# Changing a nanobody's contacts with a PepSY domain-containing protein

The target is a PepSY domain-containing protein from Alphaproteobacteria.

Target sequence: MSTAVFGLFSSFGGLVANAQTSDVEDVKNLLAAQVRDQGHTCDEPQSATKEENLSKPDEEVWDLECEDATYRVKLVPDMAAEIEKIE

Starting nanobody, the first running best: QVQLQESGGGLVQAGGSLRLTCALSERDPSIVTLGWFRQPPGKEREFVASLIPTLGSTHYTDSVKGRFTISRDNAENTLYLQMNSLKTEDTAVYYCAAAEVLTRSSSELFVYWGQGTQVTVSS

Predicted structure:
Amino acid sequence: MSTAVFGLFSSFGGLVANAQTSDVEDVKNLLAAQVRDQGHTCDEPQSATKEENLSKPDEEVWDLECEDATYRVKLVPDMAAEIEKIE
Amino acid sequence: QVQLQESGGGLVQAGGSLRLTCALSERDPSIVTLGWFRQPPGKEREFVASLIPTLGSTHYTDSVKGRFTISRDNAENTLYLQMNSLKTEDTAVYYCAAAEVLTRSSSELFVYWGQGTQVTVSS
């Protein structure tokens, strides 16, 4: 019926909302732990964002905002994630 | 310490499908990347696919893109590899593996390994 189109997307799409909602705090905490493991500070992680315009299928880019700075985490093939402090 | 156990390998005709399963013995919050590797007869072990579940990030070696899908069932603590449109060159022992760091395909960063399951694709 009419709901088939938007339903799967909106309320029916319980569709995509679940993964995004349940993962928000987990993504933030994961990135903070990885940033700290590579010797950076990251005071109080506040948010994590996937940088779509910088990301490619083989090189995903995430920015982690912490109280002290923003850290850019790049997932590259064949090596550990590259982490750069960008303010 | 987590242990990994593969299952679901076997003999299949080219063009067929097979789903590999990797059971993880316990939840380990230090594990952040899961992967599948394979060792063809007489060759070095090579990367197949990886998944960073928390980020939803996947990576595939070029030869399997569009044919293989890595996924996870968090409730069952299980990693899967769905293999479609199989080719004879996909014949190998398949290993699941896990890493405690973010990585796409670096085998040396994967520290937990299963015993492997044989996949044989006949023409």

Every structure and every binding outcome described here was computed, not measured in a laboratory.

## L to S at position 109

The binder was altered by L to S at position 109, in its third binding loop (CDR3). Its predicted grip on the target was thereby loosened, and by a large margin. In the running best, the L109 side chain rested against the target's A80. With S109, the model no longer settled on a trustworthy interface. A likely reason is that S is smaller and more polar than L, and so a poor substitute beside an apolar alanine. L109 stayed.

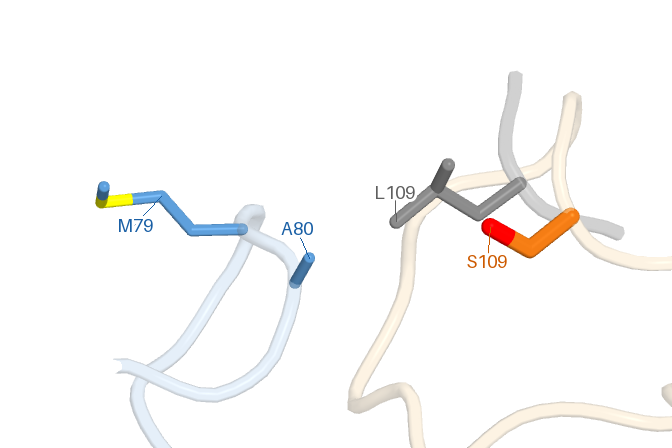
L to S at position 109, with the old side chain in gray, the new one in orange and the target's M79 and A80 in blue. Throughout, dashed lines are the polar contacts of just the one model drawn; the text goes by what most predictions agree on, which may be fewer bonds.

## S to D at position 106

Introducing S to D at position 106 of CDR3 lowered the binder's predicted affinity for the target. S106 had sat against the target's D78, and D106 still did. Elsewhere, the binder's H59 lost its hydrogen bond to the target's D58. The new side chain carries a negative charge and faced another one on D78, so repulsion probably contributed. The running best kept S106.

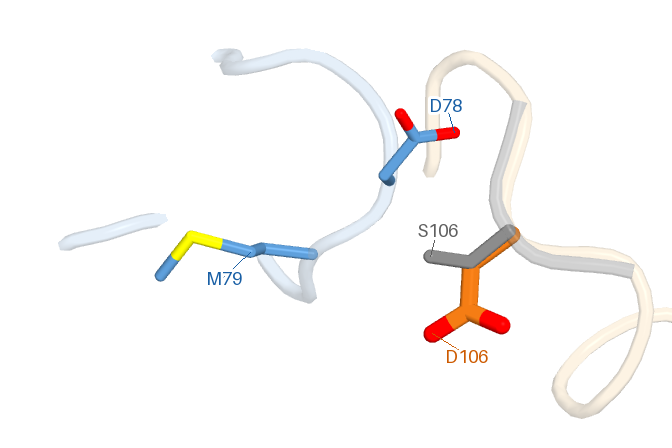
S to D at position 106, shown with the target's D78 and M79.

## T to I at 54, L to H at 102 and S to A at 105

Now, when it came to T to I at position 54 in the second binding loop (CDR2), together with L to H at 102 and S to A at 105 in CDR3, predicted binding got much worse. Before the change, T54 touched the target's D26, V27 and L30. L102 lay against L30, Q34, L75 and A81, and its backbone bonded to Q34 and to the backbone of A81. The S105 side chain hydrogen-bonded to D78, both to its side chain and to its backbone. None of these contacts could be read with confidence in the mutant. H is more polar than L and may have suited the apolar residues around position 102 poorly, but the three mutations came together and the blame can't be divided. All three were dropped.

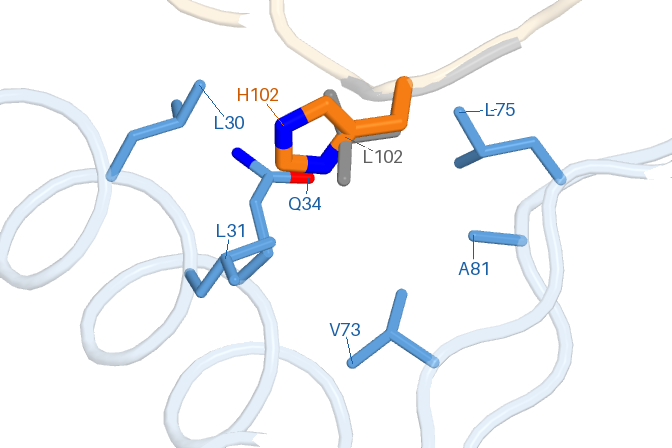
L to H at position 102, laid onto the earlier design's pose, with the target's L30, L31, Q34, V73, L75 and A81.

## S to N at 57, H to N at 59 and L to I at 102

S to N at position 57, H to N at 59 and L to I at 102, set against the target: strongly unfavorable, by prediction. In the running best, two CDR2 side chains had made polar contacts, S57 with a hydrogen bond to the target's E60 and H59 with one to D58. L102 supplied the apolar contact in CDR3. The mutant gave no dependable picture of any of the three positions, so the contacts don't show which mutation did the harm. The running best was unchanged.

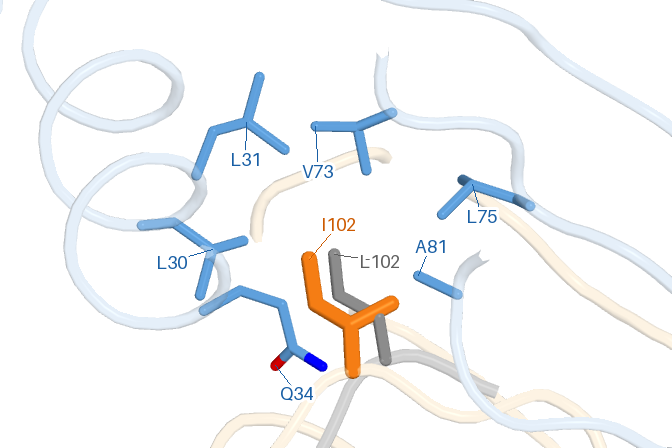
L to I at position 102, shown with the target's L30, L31, Q34, V73, L75 and A81.

## R to K at position 104

The predicted effect of R to K at position 104 on binding was neutral, or close to it. R104, in CDR3, had used its side chain to hydrogen-bond to the backbone of the target's P57, while lying along L75, V76 and P77. K104 kept that apolar contact, gave up the bond to P57 and formed a salt bridge with E60. Gain and loss may simply have offset each other. Because nothing improved, R104 stayed.

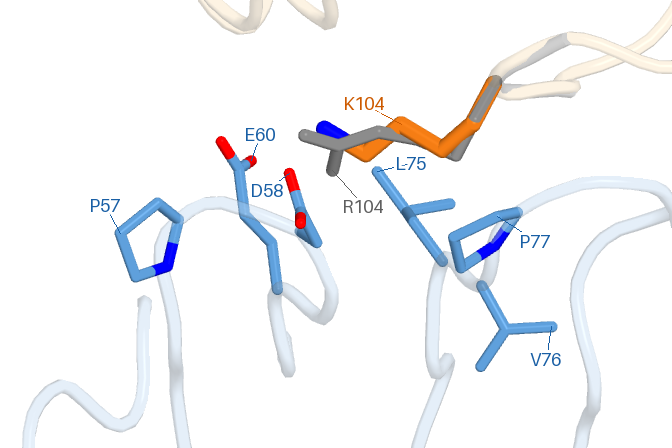
R to K at position 104, with the target's P57, D58, E60, L75, V76 and P77.

## T to L at 54, L to I at 102 and R to I at 104

The binder was altered by T to L at position 54, L to I at 102 and R to I at 104. Its predicted grip on the target was thereby greatly loosened. These positions had covered two neighboring areas of the target: D26, V27 and L30 under T54, with L30 also under L102, and L75, V76 and P77 under R104. The modelled interface became too uncertain to interpret at all three. Each new side chain is apolar, so greasiness alone evidently didn't rescue the combination, and the mutant can't say which mutation was at fault. None was kept.

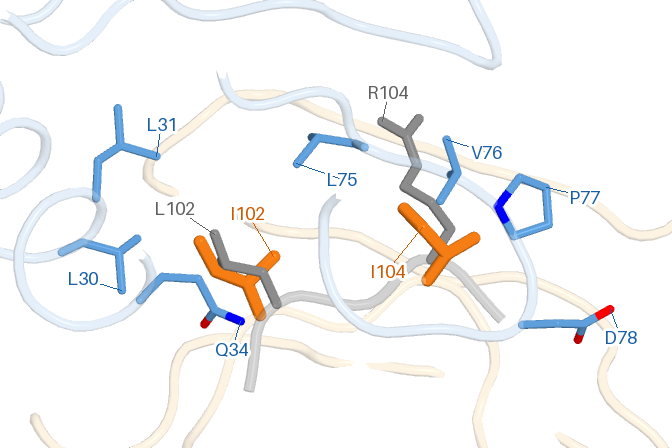
L to I at position 102 and R to I at position 104, with the target's L30, L31, Q34, L75, V76, P77 and D78.

## S to R at position 105

Introducing S to R at position 105 lowered the binder's predicted affinity for the target. S105 had made side-chain hydrogen bonds to D78 and to its backbone. R105 replaced them with a salt bridge to D78, a backbone-to-backbone hydrogen bond with P77, and contact with both residues. On paper that looks like a fair exchange of opposite charges. Perhaps the much larger side chain fit less comfortably where a small one had been. S105 remained in the running best.

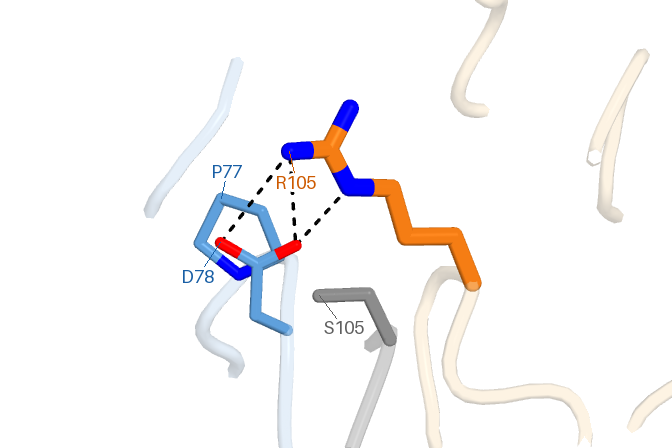
S to R at position 105, shown with the target's P77 and D78.

## T to I at position 58

Now, when it came to T to I at position 58 in CDR2, predicted binding stayed about where it was. T58 had only grazed the target's P57 and E60, and I58 had no lasting contact at all. The binder's R104 also lost its bond to the backbone of P57. That bond had disappeared with K104 too, again without a clear cost, so it may matter little. T58 was retained.

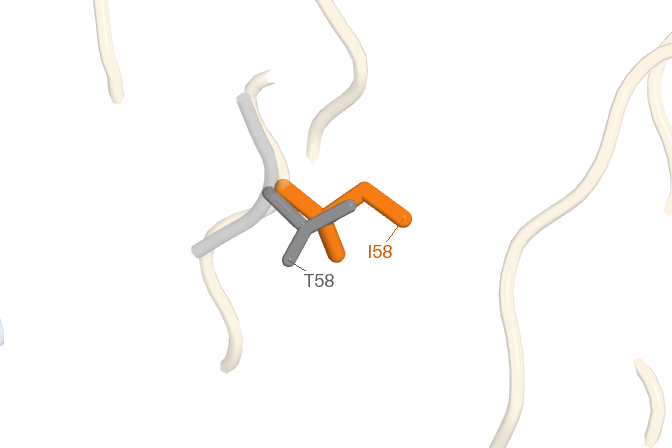
T to I at position 58, where no target residue is close enough to be drawn.

## R to I at position 104

R to I at position 104, on its own against the target: favorable, by prediction. I104 gave up the bond to P57's backbone and the contact with P77, but still lay against L75 and V76. In CDR2, the H59 hydrogen bond moved from D58 to E60. The likely reason is that an apolar side chain suits L75 and V76, and here it didn't have to bury a charge. The mutation was carried forward, making this mutant the running best.

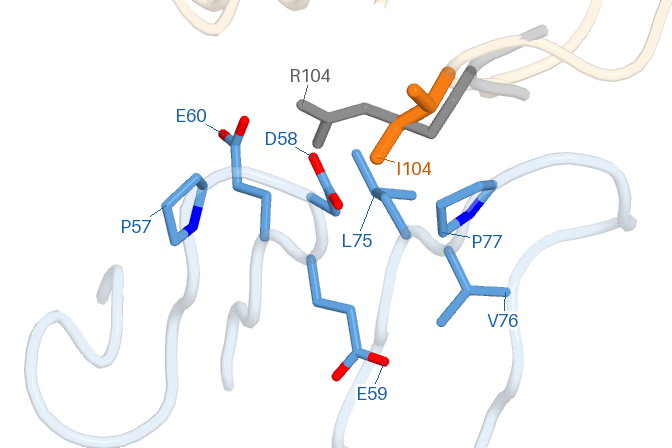
R to I at position 104, with the target's P57, D58, E59, E60, L75, V76 and P77.

## S to N at 57, L to Q at 102 and L to M at 109

The predicted effect of S to N at position 57, L to Q at 102 and L to M at 109 on binding was strongly negative. In the new running best, S57 still bonded to E60, L109 still touched A80, and L102 lay against L30, Q34 and L75 with its backbone bonded to Q34. The mutant yielded no reliable contacts at these positions. Q is polar where L102 had met leucines, a plausible weakness, though the mutations weren't separated here. The running best stood.

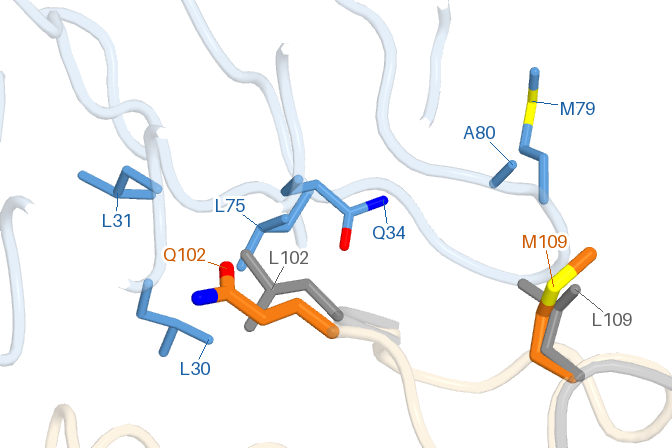
L to Q at position 102 and L to M at position 109, laid onto the earlier design's pose, with the target's L30, L31, Q34, L75, M79 and A80.

## L to I at position 102

The binder was altered by L to I at position 102 alone. Its predicted grip on the target was thereby loosened severely. I102 kept its contact with L30 and Q34 and its backbone bond to Q34, but lost L75. Further away, H59 no longer bonded to E60, and S106 no longer touched D78. I is as apolar as L and the same size, so the difference probably lies in its shape, which branches closer to the backbone. This single mutation shows that the change at 102 was costly by itself in this setting. L102 was kept.

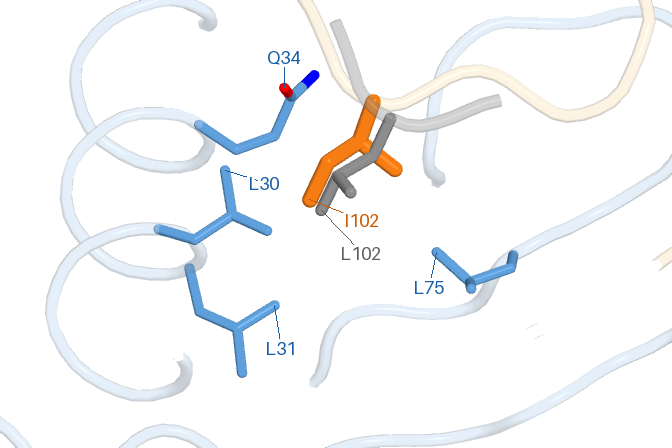
L to I at position 102, shown with the target's L30, L31, Q34 and L75.

## T to Y at position 103

Introducing T to Y at position 103 of CDR3 sharply lowered the binder's predicted affinity for the target. In the starting design, the T103 side chain had bonded to the backbone of M79; in the running best it made only light contact there. With Y103, the model lost confidence in the interface. The bulk of an aromatic ring may have been too much for this spot. T103 stayed.

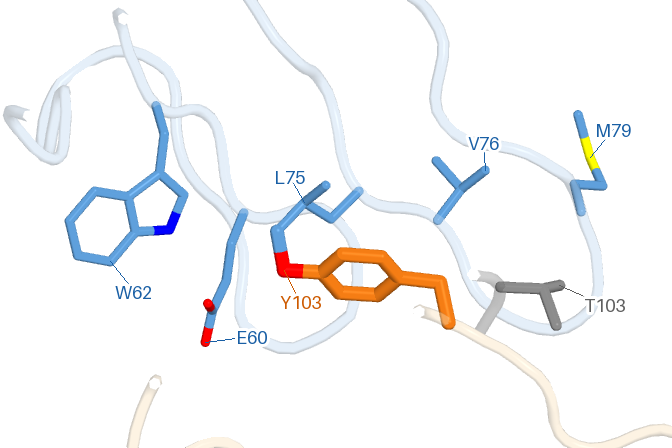
T to Y at position 103, with the target's E60, W62, L75, V76 and M79.

## L to M at position 109

Now, when it came to L to M at position 109, predicted binding got worse, though not as drastically as with S109. M109 still rested against A80, just as L109 had. Both side chains are apolar and similar in size, and the listed contacts don't explain the drop. L109 was retained.

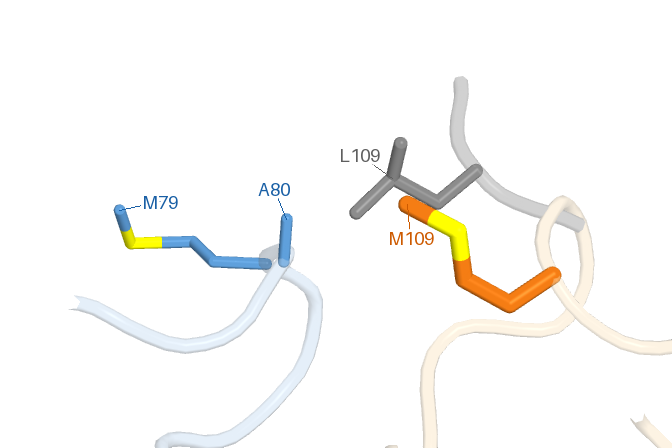
L to M at position 109, shown with the target's M79 and A80.

## S to A at position 106

S to A at position 106, against the target: favorable, by prediction. S106 had been touching D78 and M79, and A106 touched the same two. The S hydroxyl had made no hydrogen bond to the target, so perhaps little was lost in removing a polar group beside M79. The contacts themselves don't account for the gain. A106 joined I104 in the running best.

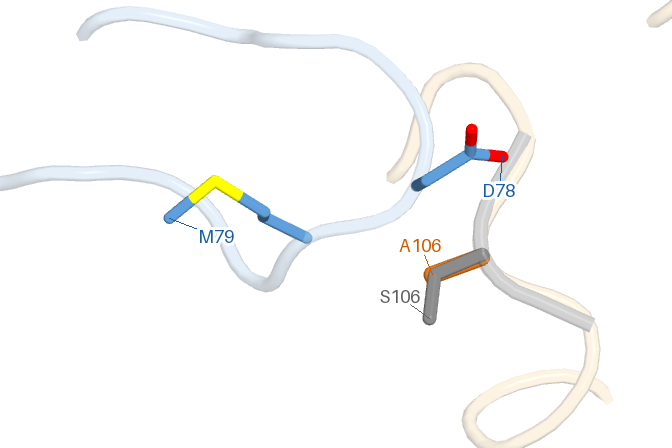
S to A at position 106, with the target's D78 and M79.

## I to M at 52, I to T at 104 and S to T at 105

The predicted effect of I to M at position 52, I to T at 104 and S to T at 105 on binding was strongly negative. M52, in CDR2, gained contact with L75, where I52 had made only passing contact with L30 and L75. T105 kept both of S105's hydrogen bonds to D78. T104, however, only skimmed the surface that I104 had covered, and H59 lost its bond to E60. The smaller, more polar T104 is a reasonable suspect, but the mutations weren't tested apart. All were discarded.

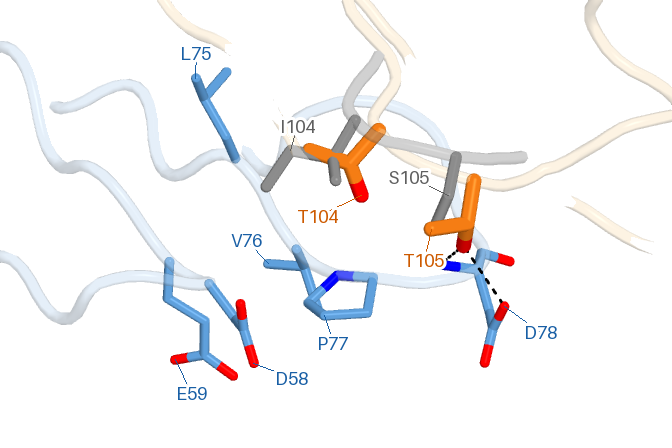
I to T at position 104 and S to T at position 105, with the target's D58, E59, L75, V76, P77 and D78.

## T to Y at 54, S to I at 105 and A to W at 106

The binder was altered by T to Y at position 54, S to I at 105 and A to W at 106. Its predicted grip on the target was thereby loosened drastically. T54 had touched D26, V27 and L30, S105 had bonded to D78, and A106 had nestled by D78 and M79. No interface could be modelled with confidence afterward. I105 can't make the side-chain hydrogen bonds that S105 made, which may be part of the trouble, but the three changes can't be told apart. The running best was untouched.

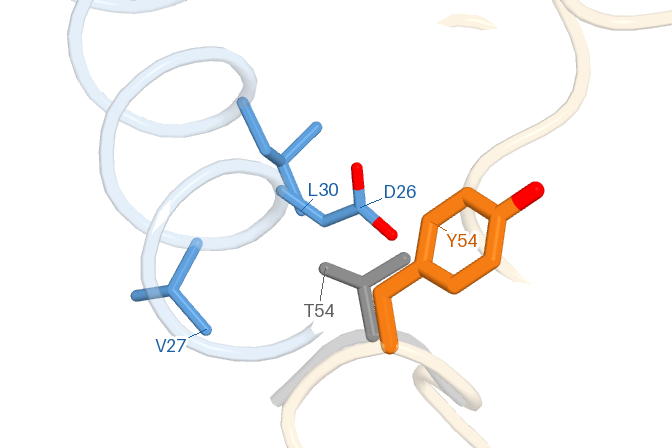
T to Y at position 54, laid onto the earlier design's pose, with the target's D26, V27 and L30.

## T to I at 54, V to T at 101 and F to Y at 110

Introducing T to I at position 54, V to T at 101 and F to Y at 110 raised the binder's predicted affinity for the target. I54 kept its contact with D26, V27 and L30, and its backbone gained a hydrogen bond with the backbone of S22. In CDR3, V101 had only brushed Q34, whereas T101 hydrogen-bonded to it. Position 110 had no lasting contact before or after. The new bonds may have helped, but no single mutation can claim the gain. All three were carried forward into the running best.

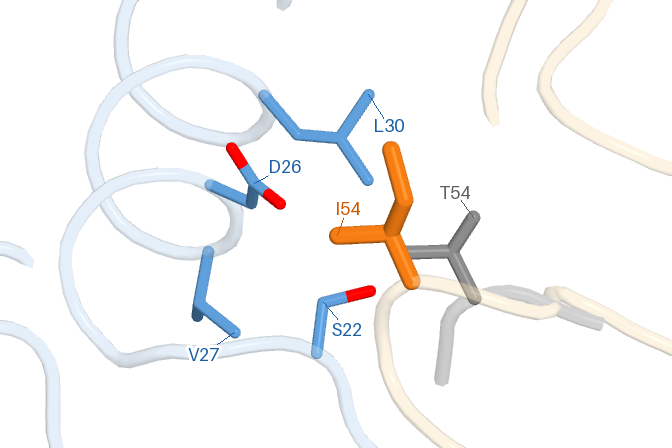
T to I at position 54, shown with the target's S22, D26, V27 and L30.

## G to L at 56, L to K at 102 and T to Y at 103

Now, when it came to G to L at position 56, L to K at 102 and T to Y at 103, predicted binding got far worse. G56, in CDR2, had been only lightly in touch with Q20 and T21, while L102 had held its place against L30, Q34 and L75. The mutant's interface was too uncertain to read. Y103 had already proved costly alone, and K102 would put a charge among leucines, so more than one change may have contributed. None was adopted.

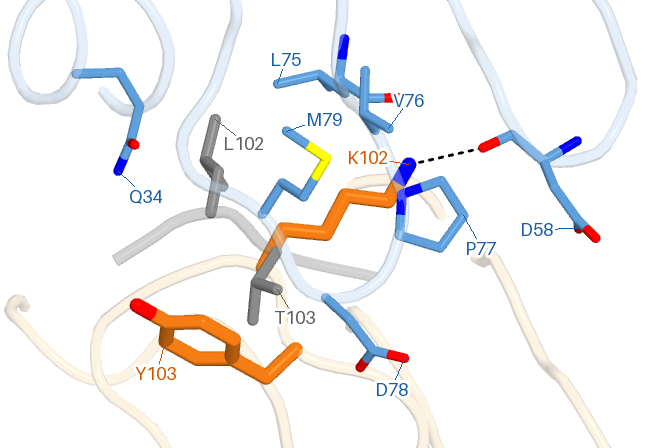
L to K at position 102 and T to Y at position 103, with the target's Q34, D58, L75, V76, P77, D78 and M79.

## L to A at 55, L to P at 102 and A to K at 106

L to A at position 55, L to P at 102 and A to K at 106, against the target: strongly unfavorable, by prediction. L55, in CDR2, had lain against V27, L30 and W62, contact that the much smaller A55 could hardly match. P102 has no backbone N–H to offer, and A106 had been a small neighbor to D78 and M79. The model gave no firm contacts for the mutant, so the shares of blame stay unknown. The running best was kept.

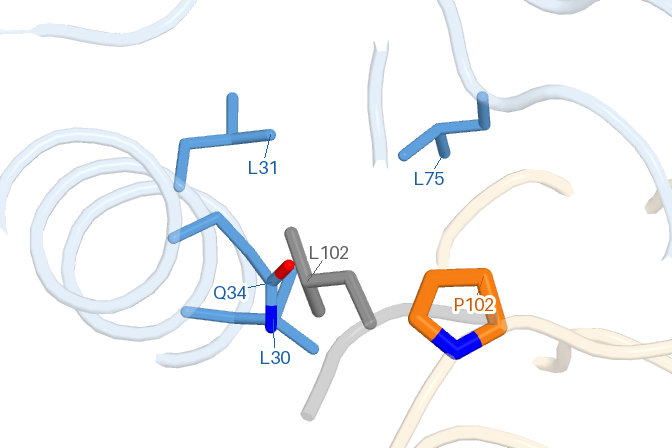
L to P at position 102, shown with the target's L30, L31, Q34 and L75.

## The best design

The overall best was the mutant that added I54, T101 and Y110 to the earlier I104 and A106. It was predicted to bind far better than the starting design, with a confidently modelled interface.

Final nanobody: QVQLQESGGGLVQAGGSLRLTCALSERDPSIVTLGWFRQPPGKEREFVASLIPILGSTHYTDSVKGRFTISRDNAENTLYLQMNSLKTEDTAVYYCAAAETLTISASELYVYWGQGTQVTVSS

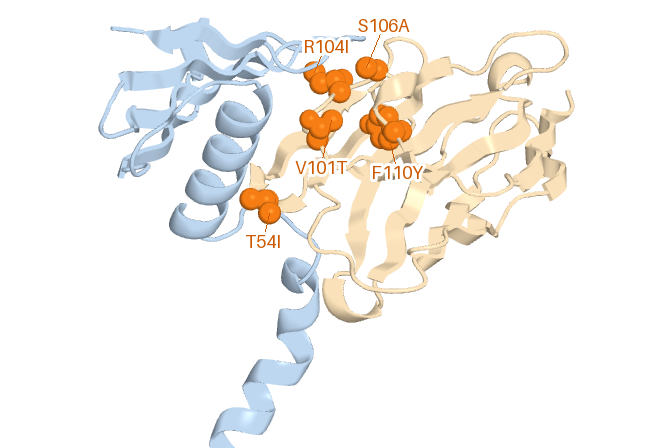
The whole final complex, with the target in pale blue, the binder in pale orange and the side chains that differ from the start as orange spheres.

## What this target wants from a binder

The predictions favor an apolar core flanked by small polar contacts. Position 102 carried much of it: L was favored against L30, Q34 and L75, and even the close relative I was costly alone. H, Q, K and P also fared badly there, though always in company. Position 109 favored L beside A80, with M weaker and S much weaker.

At 104, apolar I was favored over R beside L75 and V76, while K merely matched R. At 54, I was compatible with the best design, but its own share is unproven, since it also appeared in a failed combination. L55 is worth keeping for its contact with V27, L30 and W62, although its only replacement was tested alongside others.

Around D78, small side chains were favored. S105 supplied hydrogen bonds that R's salt bridge didn't better, and A was preferred to S at 106, where D was unfavorable. T103 should stay modest in size, since Y was costly alone. S57 and H59 offer polar contacts to the acidic E60, but their replacements were never isolated.

What to avoid, then, is polarity or a changed shape at 102, added negative charge near D78, and bulk at 103. Position 58 appears to matter little.